The starting design is a 68-residue minibinder, two helices joined by a loop, aimed at a DUF4489 domain-containing protein from Clostridium. None of the binders here has been made or tested, so every structure and every effect on binding is a prediction.

The target sequence, possibly one domain of the protein: MNSKSNSIKCEHCKSNPCKCATDKHIDLTHPLTSSLLLSCSTGNGLSIFPNISTPITIASITIDTTCLCKPVIKIDFNSTINYQALISGGTAITPFTLIFELSKFCNDGAKVALGSWTYSIGSLLAATDITNSFNFTYCECSTCSACFVYTVDIVKFNNSILSGEGSIAEKISIITSNLSVLATSS

The starting binder sequence: SYITEAEYKADKKLAKKLKKKAKKLEAKWLAIEQSDPDDKNIFNEGKPTVEEYNATLARIRAYEAAQQ

Here is the predicted structure of the unmutated complex.
């Protein structure tokens, strides 16, 4: 038996359900047919150490766009990140990098990478304890309407590099994170 | 100003001691998650240790550069 109940298909609106494509009045017995959908997800704290071996999913969200016509999707990721370091000796350096990847999952489970963003801090003190906001936005036009899952992963944490004889101990904490998805018919 | 030769020799010994202490604290600190209540305590002990080590190294390096 094929589990097609709740299955997601990457197809445009077959039945032409976009009411704004005709001069029809708004159906008052139904939620507004403006085709505006919002989904939000909030994450909790997470400690991350350098040289991760596998991607770490830090946010995940589902949005069902099957009733939208040619959906336009806006994805916002917002976070507060703490970076701590103890630096003994050494001089002039390549800064650490923390790399985030936004991905979309379709009905067959295939992962599609949409983009990546890098967080880094330049000049470091010998004892560093810095908290910053880190945010990004991604906009996508879709040729198919489906139930999508979006994830934000940390895919890489590269150590800072010191020149000369020295050592650095460093950690990242994702203090808070929020992933929001806004979808509407184009 | 530069340090004396006697101070230089003392700083060389001090730097070795501070390096050992800093590496031990760094290793202990890296072994715990940031949510651990000891994270800030170990970091706060590590801060003056690495700062003193770096200052000691700066004095040593200035003396060695002056002797070229």
């Amino acid at each position: 038996m094929n589990s097609k109940s709740n299955s997601i298909k990457c197809e445009h609106c077959k039945s032409n359900p976009c009411k704004c494509a005709t001069d029809k009045h708004i159906d008052l017995t139904h939620p507004l047919t403006s085709s505006l959908l919002l989904s939000c997800s909030t994450g909790n704290g997470l400690s991350i150490f350098p040289n991760i071996s596998t991607p770490i999913t830090i946010a995940s969200i589902t949005i069902d766009t099957t009733c939208l016509c040619k959906p336009v999707i806006k994805i916002d990721f917002n976070s507060t990140i703490n970076y701590q370091a103890l630096i003994s000796g050494g001089t002039a350096i390549t800064p650490f990098t923390l790399i985030f990847e936004l991905s979309k999952f379709c009905n067959d489970g295939a992962k599609v990478a949409l983009g990546s963003w890098t967080y880094s801090i330049g000049s470091l003190l010998a004892a560093t304890d810095i908290t910053n906001s880190f945010n990004f936005t991604y906009c996508e036009c879709s040729t198919c309407s489906a139930c999508f899952v979006y994830t934000v992963d940390i895919v890489k944490f590269n150590n800072s590099i010191l020149s000369g004889e020295g050592s650095i101990a460093e950690k990242i904490s994702i203090i808070t994170s929020n992933l929001s998805v806004l979808a509407t018919s184009s | 100003s530069y340090i004396t030769e006697a101070e230089y020799k003392a700083d060389k010994k001090l730097a070795k001691k501070l390096k050992k202490k800093a590496k031990k604290l760094e290793a202990k600190w890296l072994a715990i998650e940031q949510s651990d209540p000891d994270d800030k305590n170990i970091f706060n002990e590590g801060k003056p240790t690495v700062e003193e080590y770096n200052a000691t190294l700066a004095r040593i390096r200035a003396y060695e550069a002056a002797q070229q």

The binder lies across the target's strands. Its first helix rests E26, W29 and L30 against target A169, and its loop hydrogen bonds to target S47, K171 and S173. Its second helix runs from target D129 past L86 to G89. Each design makes one or more swaps in the best design so far.

We begin with V50I, in the second helix, where the valine rests against target L86 and A126. The predicted call: binding is down. Isoleucine keeps L86 but loses A126, so the extra carbon may fit awkwardly here. The valine stays.

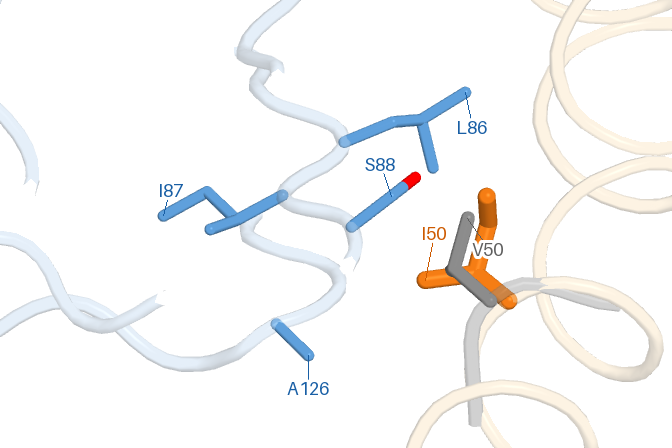
V50I near target L86, I87, S88 and A126, with the old side chain in gray, the new one in orange and the target's residues in blue. Here and below, any dashes link polar atoms that lie close in one sampled model; some don't hold up in repeat predictions, and the text doesn't count them.

Next come three loop swaps, I32V, E33P and Q34Y. The backbone of I32 hydrogen bonds to target K171, E33 leans on target S47, and Q34 bonds to target S47, N82 and S173. Incorporating them is predicted to reduce affinity. The binder shifts: V32 and P33 meet target F49, Y34 moves to target L46 and I56, and the loop's original hydrogen bonds disappear. Proline may be reshaping the loop, though any of the three could contribute.

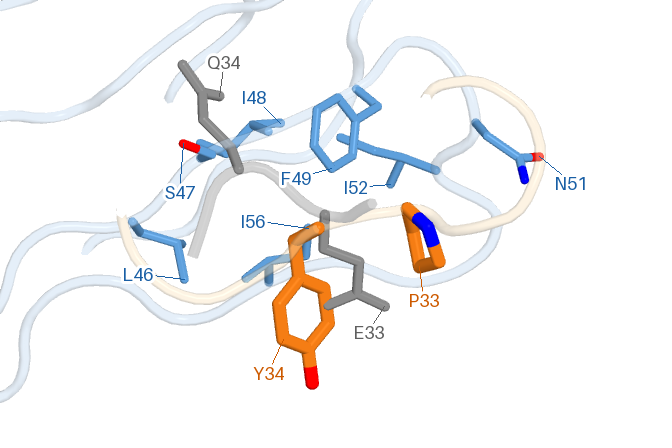
Q34Y and E33P near target L46, S47, F49 and I56, with the old binder overlaid on the new pose.

Another design combines E33Q and S35W in the loop with K47R and L57F in the second helix. E33 touches target S47, S35 has no regular partner, K47 lies on target A127 and L57 on target G89. If these go ahead, the best design so far is expected to remain by far the better binder. The variant finds no reliable placement. Two new bulky rings might crowd the interface, but that is a guess.

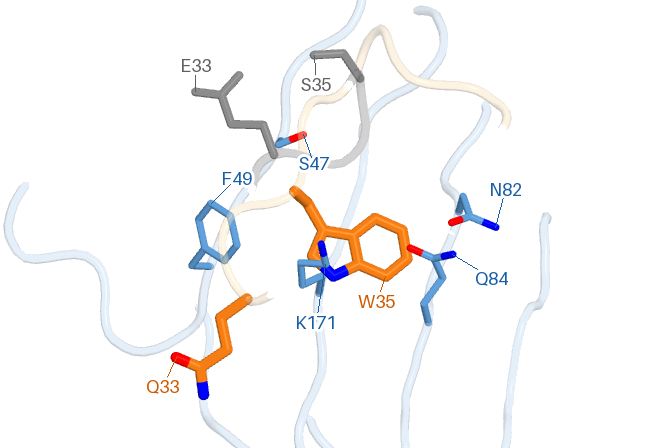
E33Q and S35W near target S47, F49 and K171, overlaid on the earlier pose.

F43H, G46N, K47R and L57Q all fall in the second helix. F43 covers target L86, A127 and D129, G46 grazes L86, and K47 and L57 touch target A127 and G89. The computed call: binding is sharply down. No convincing complex forms, perhaps because the helix's binding face becomes too polar.

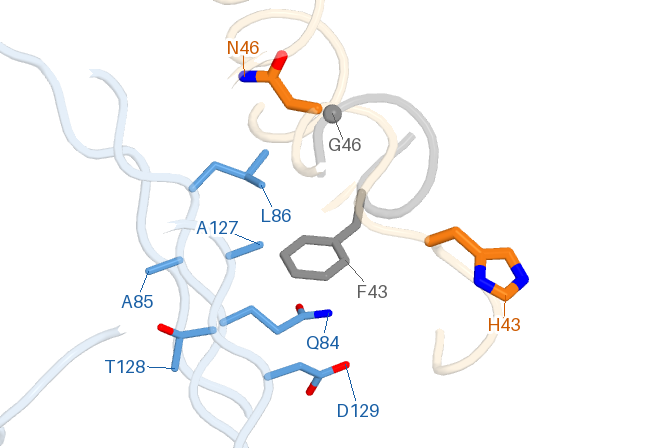
F43H and G46N near target L86, A127 and D129, overlaid on the earlier pose.

Now take E26D, E33D, F43I and R61Q. E26 lies on target L86 and A169 and hydrogen bonds to target S88 and S167. E33 touches target S47, F43 covers the patch beside target L86, and R61 only brushes target E165. Incorporating this set should greatly reduce predicted affinity. The binder's position becomes uncertain. Shorter acids and the loss of a flat ring could each leave gaps.

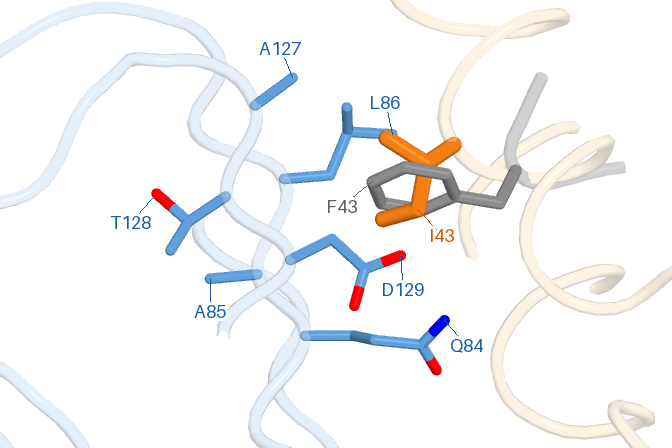
F43I near target Q84, L86, A127 and D129.

D39W, F43Y and L57V return to the second helix. D39 hydrogen bonds to target Q84 and forms a salt bridge with target K171, while F43 and L57 lie on target L86 and G89. With these swaps, the best design so far is predicted to bind much better than the variant, which has no dependable pose. Tryptophan cannot make the salt bridge, and tyrosine adds a hydroxyl that may lack a partner.

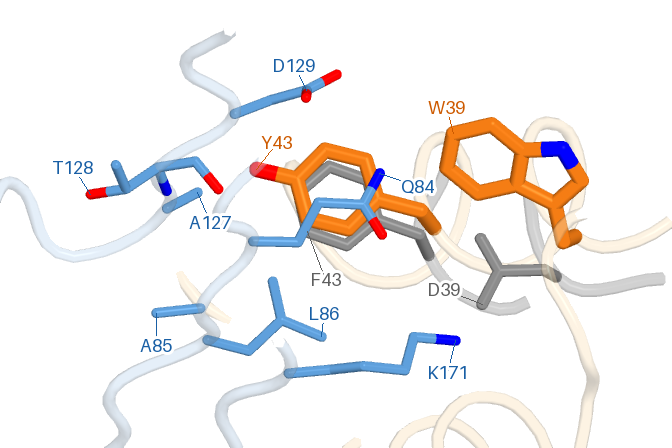
F43Y and D39W near target Q84, L86, D129 and K171.

N54I changes a second-helix asparagine that hydrogen bonds to the backbone of target I87 and G89. The modelled call: binding is far down. Isoleucine touches G89 but cannot make those bonds, and binder D39 also lets go of target Q84. Exposed backbone at this spot apparently needs a polar partner.

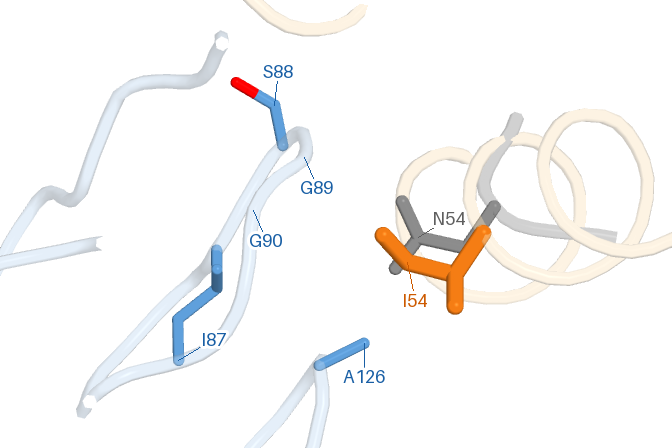
N54I near target I87, S88, G89 and A126.

Next are E33S, K40R, F43N and Y53L. E33 touches target S47, K40 forms a salt bridge with target D129, F43 covers target L86 and A127, and Y53 rests on target S88. Incorporating them is expected to cut affinity steeply. No clear binding mode emerges. Removing two aromatic rings is a plausible cause, though the four effects cannot be separated.

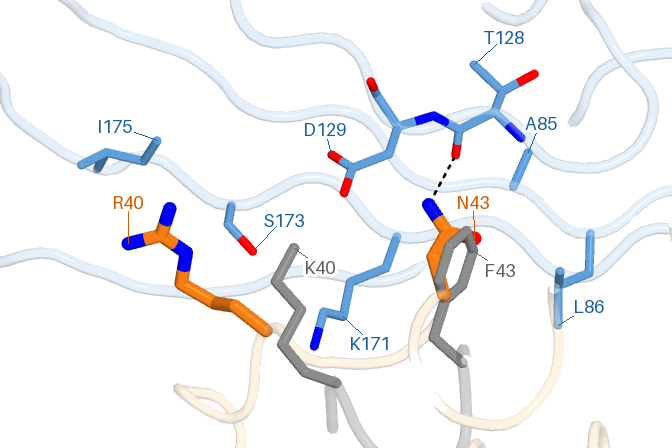
F43N and K40R near target L86, T128, D129 and K171.

Y53Q changes only the tyrosine on target S88. If it goes ahead, the best design so far will be much the stronger predicted binder. This swap alone leaves the binder without a trustworthy pose. The broad ring probably provides packing, against the target or between the helices, that a flexible amide cannot.

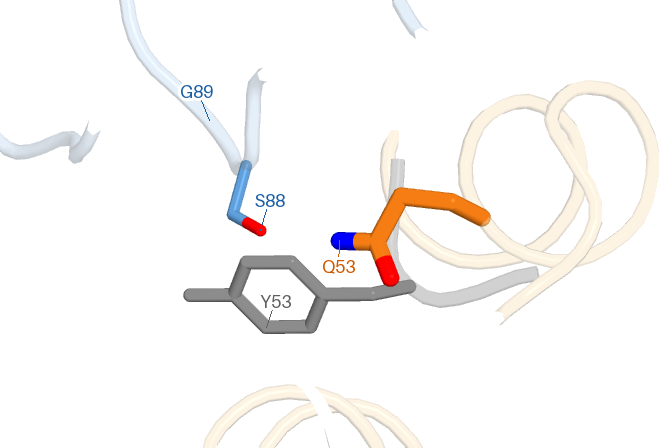
Y53Q near target S88 and G89, overlaid on the earlier pose.

K40Q replaces the lysine that pairs with target D129. The predicted call: binding is up. The glutamine only skims target Q84 and D129. Elsewhere, binder Q34 gains contact with target K171, and binder D39 loses its bond to Q84. These contacts do not readily explain the gain, but the salt bridge seems dispensable. K40Q carries forward.

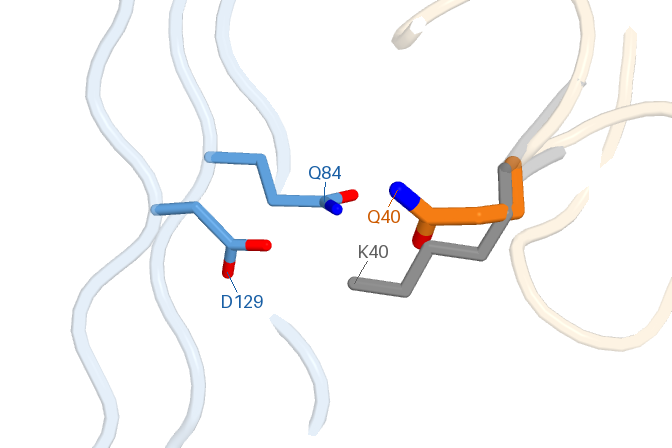
K40Q near target Q84 and D129.

E26F and W29F in the first helix come with Q34Y in the loop. E26 hydrogen bonds to target S88 and S167, W29 spans target Q84, L86 and A169 through K171, and Q34 bonds to target S47 and S173. Incorporating the trio is predicted to boost affinity. F26 spreads over target L86, S88 and S167 through A169, while F29 keeps the tryptophan's contacts apart from L86. Y34 retains the backbone bond to S47 and lies on target N82, S173 and I175. Rings appear to suit this surface, though no one swap can take the credit. All three are kept, including the Q34Y that earlier accompanied a loss.

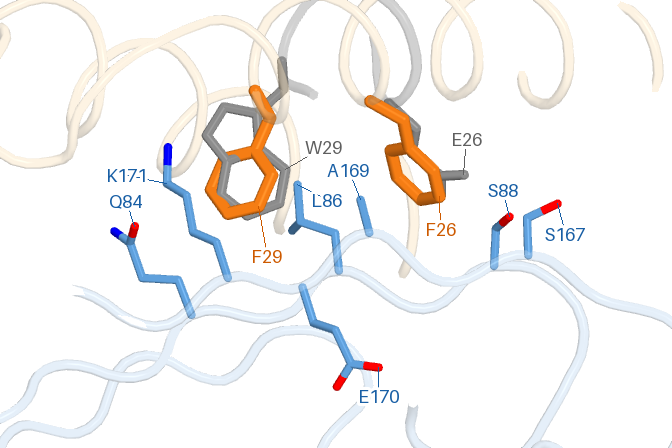
W29F and E26F near target Q84, L86, S167, A169 and K171.

On that base come Y34F, D39E and N54H. Y34 lies on target N82, S173 and I175, D39 engages target Q84 and K171, and N54 bonds to the backbone of target I87 and G89. If these go ahead, the best design so far is expected to stay the better binder. H54 preserves the backbone bonds and E39 the salt bridge, but the bond to Q84 goes, and F34 trades N82 and I175 for target G45 and L46. Which change costs most is unclear.

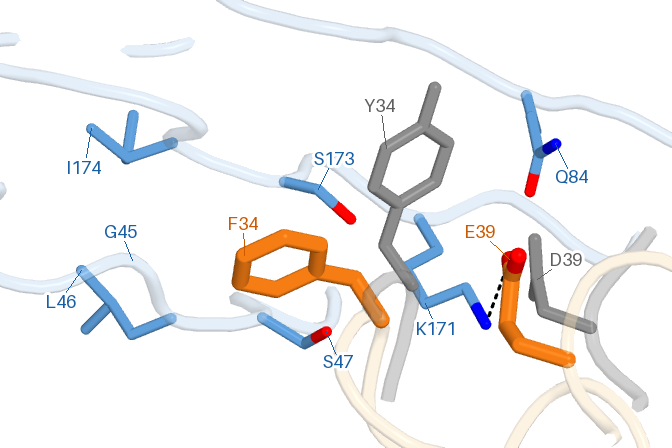
Y34F and D39E near target G45, L46, Q84, K171 and S173.

A22V in the first helix joins F43W, P48D and Y53F in the second. A22 and P48 have no lasting target contact, F43 covers target Q84, L86 and A127 through D129, and Y53 lies on target S88 and G89. The computed call: binding is up. W43 extends the ring's footprint to target A85, V22 reaches S88, and F53 stays on S88. D48 remains off the target, and removing a proline may steady its helix. Added nonpolar packing could outweigh the hydrogen bonds that binder F29 and E33 lose. The four carry forward together.

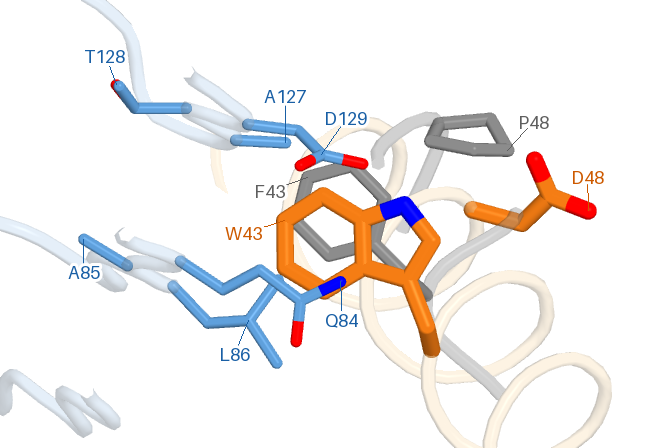
F43W and P48D, shown with target Q84, A85, L86, A127 and D129.

Y34L alters the loop tyrosine, which now touches target G45, L46, S173 and I175. Incorporating it should reduce predicted affinity. Leucine keeps G45, L46 and the backbone bond to target S47, but loses S173 and I175. It is probably too short to span both strands, so the tyrosine stays.

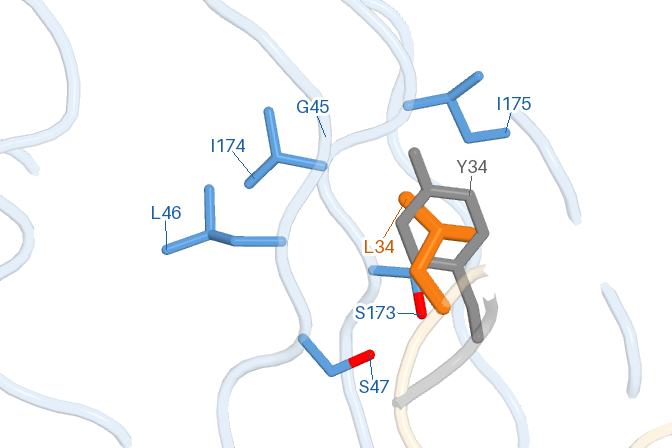
Y34L near target G45, L46, S173 and I175.

L30M changes the first-helix leucine on target F49 and A169. If it goes ahead, the variant is predicted to roughly match the best design so far. Methionine keeps both contacts and adds target P50, with no clear benefit. Either nonpolar side chain seems adequate, and leucine is retained.

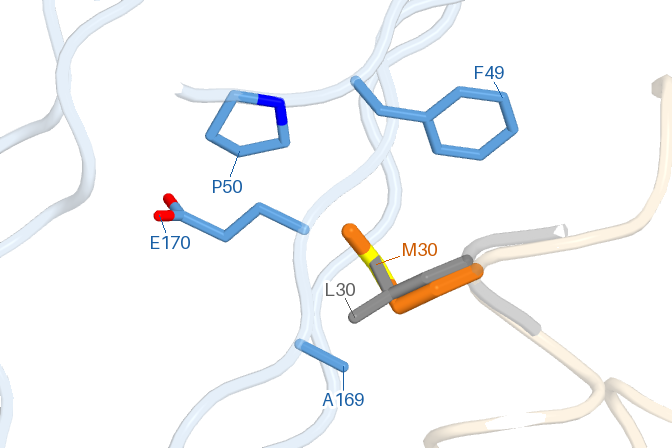
L30M near target F49, P50 and A169.

Now consider F26L, G46L and F53Y. F26 covers target L86 and S167 through A169, G46 sits just within reach of L86, and F53 rests on target S88. The modelled call: binding is sharply down. The variant has no well-defined pose. Since tyrosine served at 53 before, the likelier causes are the lost ring at 26 or crowding where the glycine was.

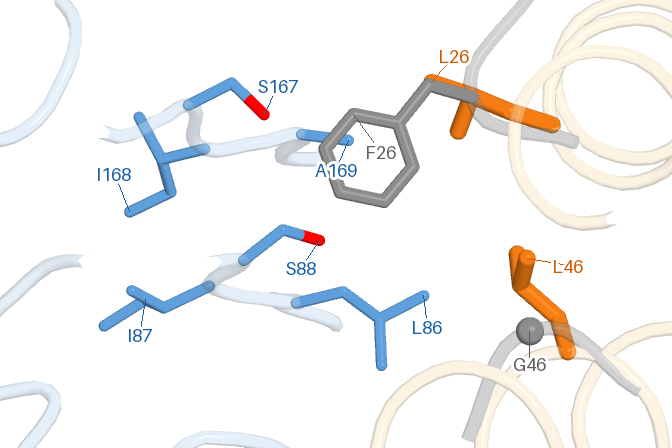
F26L and G46L near target L86, S88, S167 and A169.

L30M returns with E33N and D39E. L30 touches target F49 and A169, E33 bonds to the backbone of target S47, and D39 pairs with target K171. Incorporating them is expected to leave affinity about the same. M30 adds target E170, N33 touches S47 without the bond, and E39 exchanges the salt bridge for a hydrogen bond to target Q84. Small gains and losses may cancel, and none of the swaps is kept.

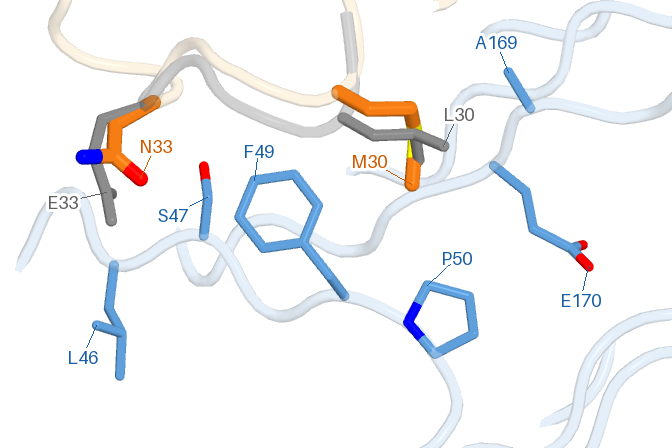
L30M and E33N near target S47, F49, A169 and E170.

F29S, E51I and N54P involve both helices. F29 covers target Q84, L86 and A169 through K171, E51 scarcely meets target A127, and N54 bonds to the backbone of target I87 and G89. If these go ahead, the best design so far will be the better predicted binder by a wide margin. No credible pose remains. Serine likely leaves a hollow, while proline forfeits the side-chain bonds and may kink the helix.

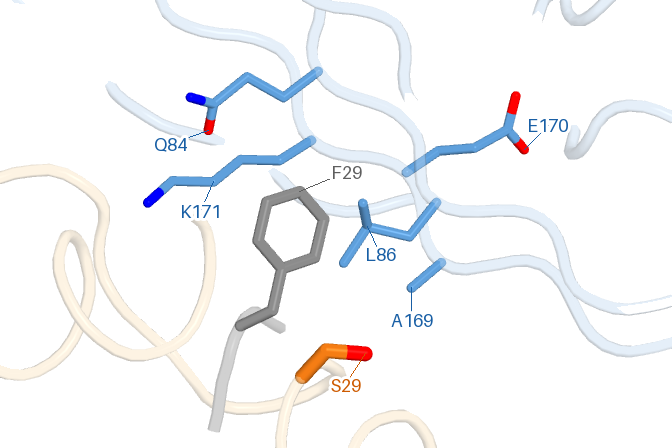
F29S near target Q84, L86, A169 and K171.

The best design overall carries A22V, E26F, W29F, Q34Y, K40Q, F43W, P48D and Y53F. It has a confidently modelled interface and is predicted to bind far better than the start.

Its sequence: SYITEAEYKADKKLAKKLKKKVKKLFAKFLAIEYSDPDDQNIWNEGKDTVEEFNATLARIRAYEAAQQ

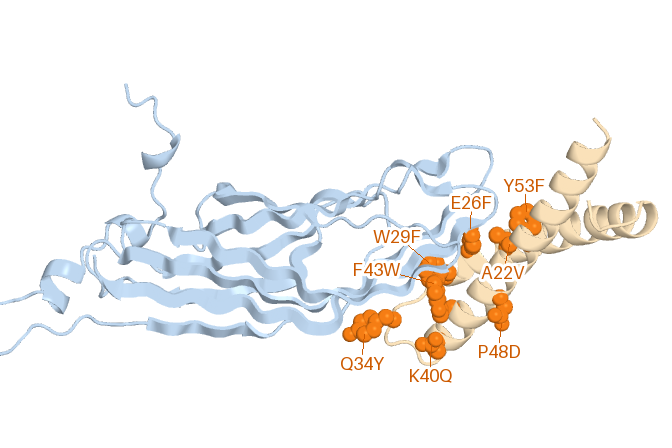
The final complex, with the target in pale blue, the binder in pale orange and the side chains that differ from the start as orange spheres.

For this target, the predictions favor aromatic rings laid across the strands around target L86 and A169: phenylalanine at binder positions 26 and 29 and tryptophan at 43, though each arrived alongside other swaps. They also favor a ring at binder 53, over target S88, and a tyrosine at 34 long enough to reach target S173 and I175. Between the rings, valine does better than isoleucine at binder 50, and either leucine or methionine suits 30.

Polar contacts appear to matter selectively. The predictions favor asparagine at binder 54, bonding to the backbone of target I87 and G89, and a loop that keeps its backbone bonds to target S47 and K171. An acid at binder 39 persists beside K171, whereas neutral glutamine beats a salt-bridging lysine at 40. The clearest things to avoid are a nonpolar side chain at binder 54, glutamine at 53 and leucine at 34. With less certainty, since they appeared only in combinations, the predictions also disfavor proline at 33 or 54, replacing glycine 46, and swapping the rings at 26, 29 or 43 for small or polar side chains.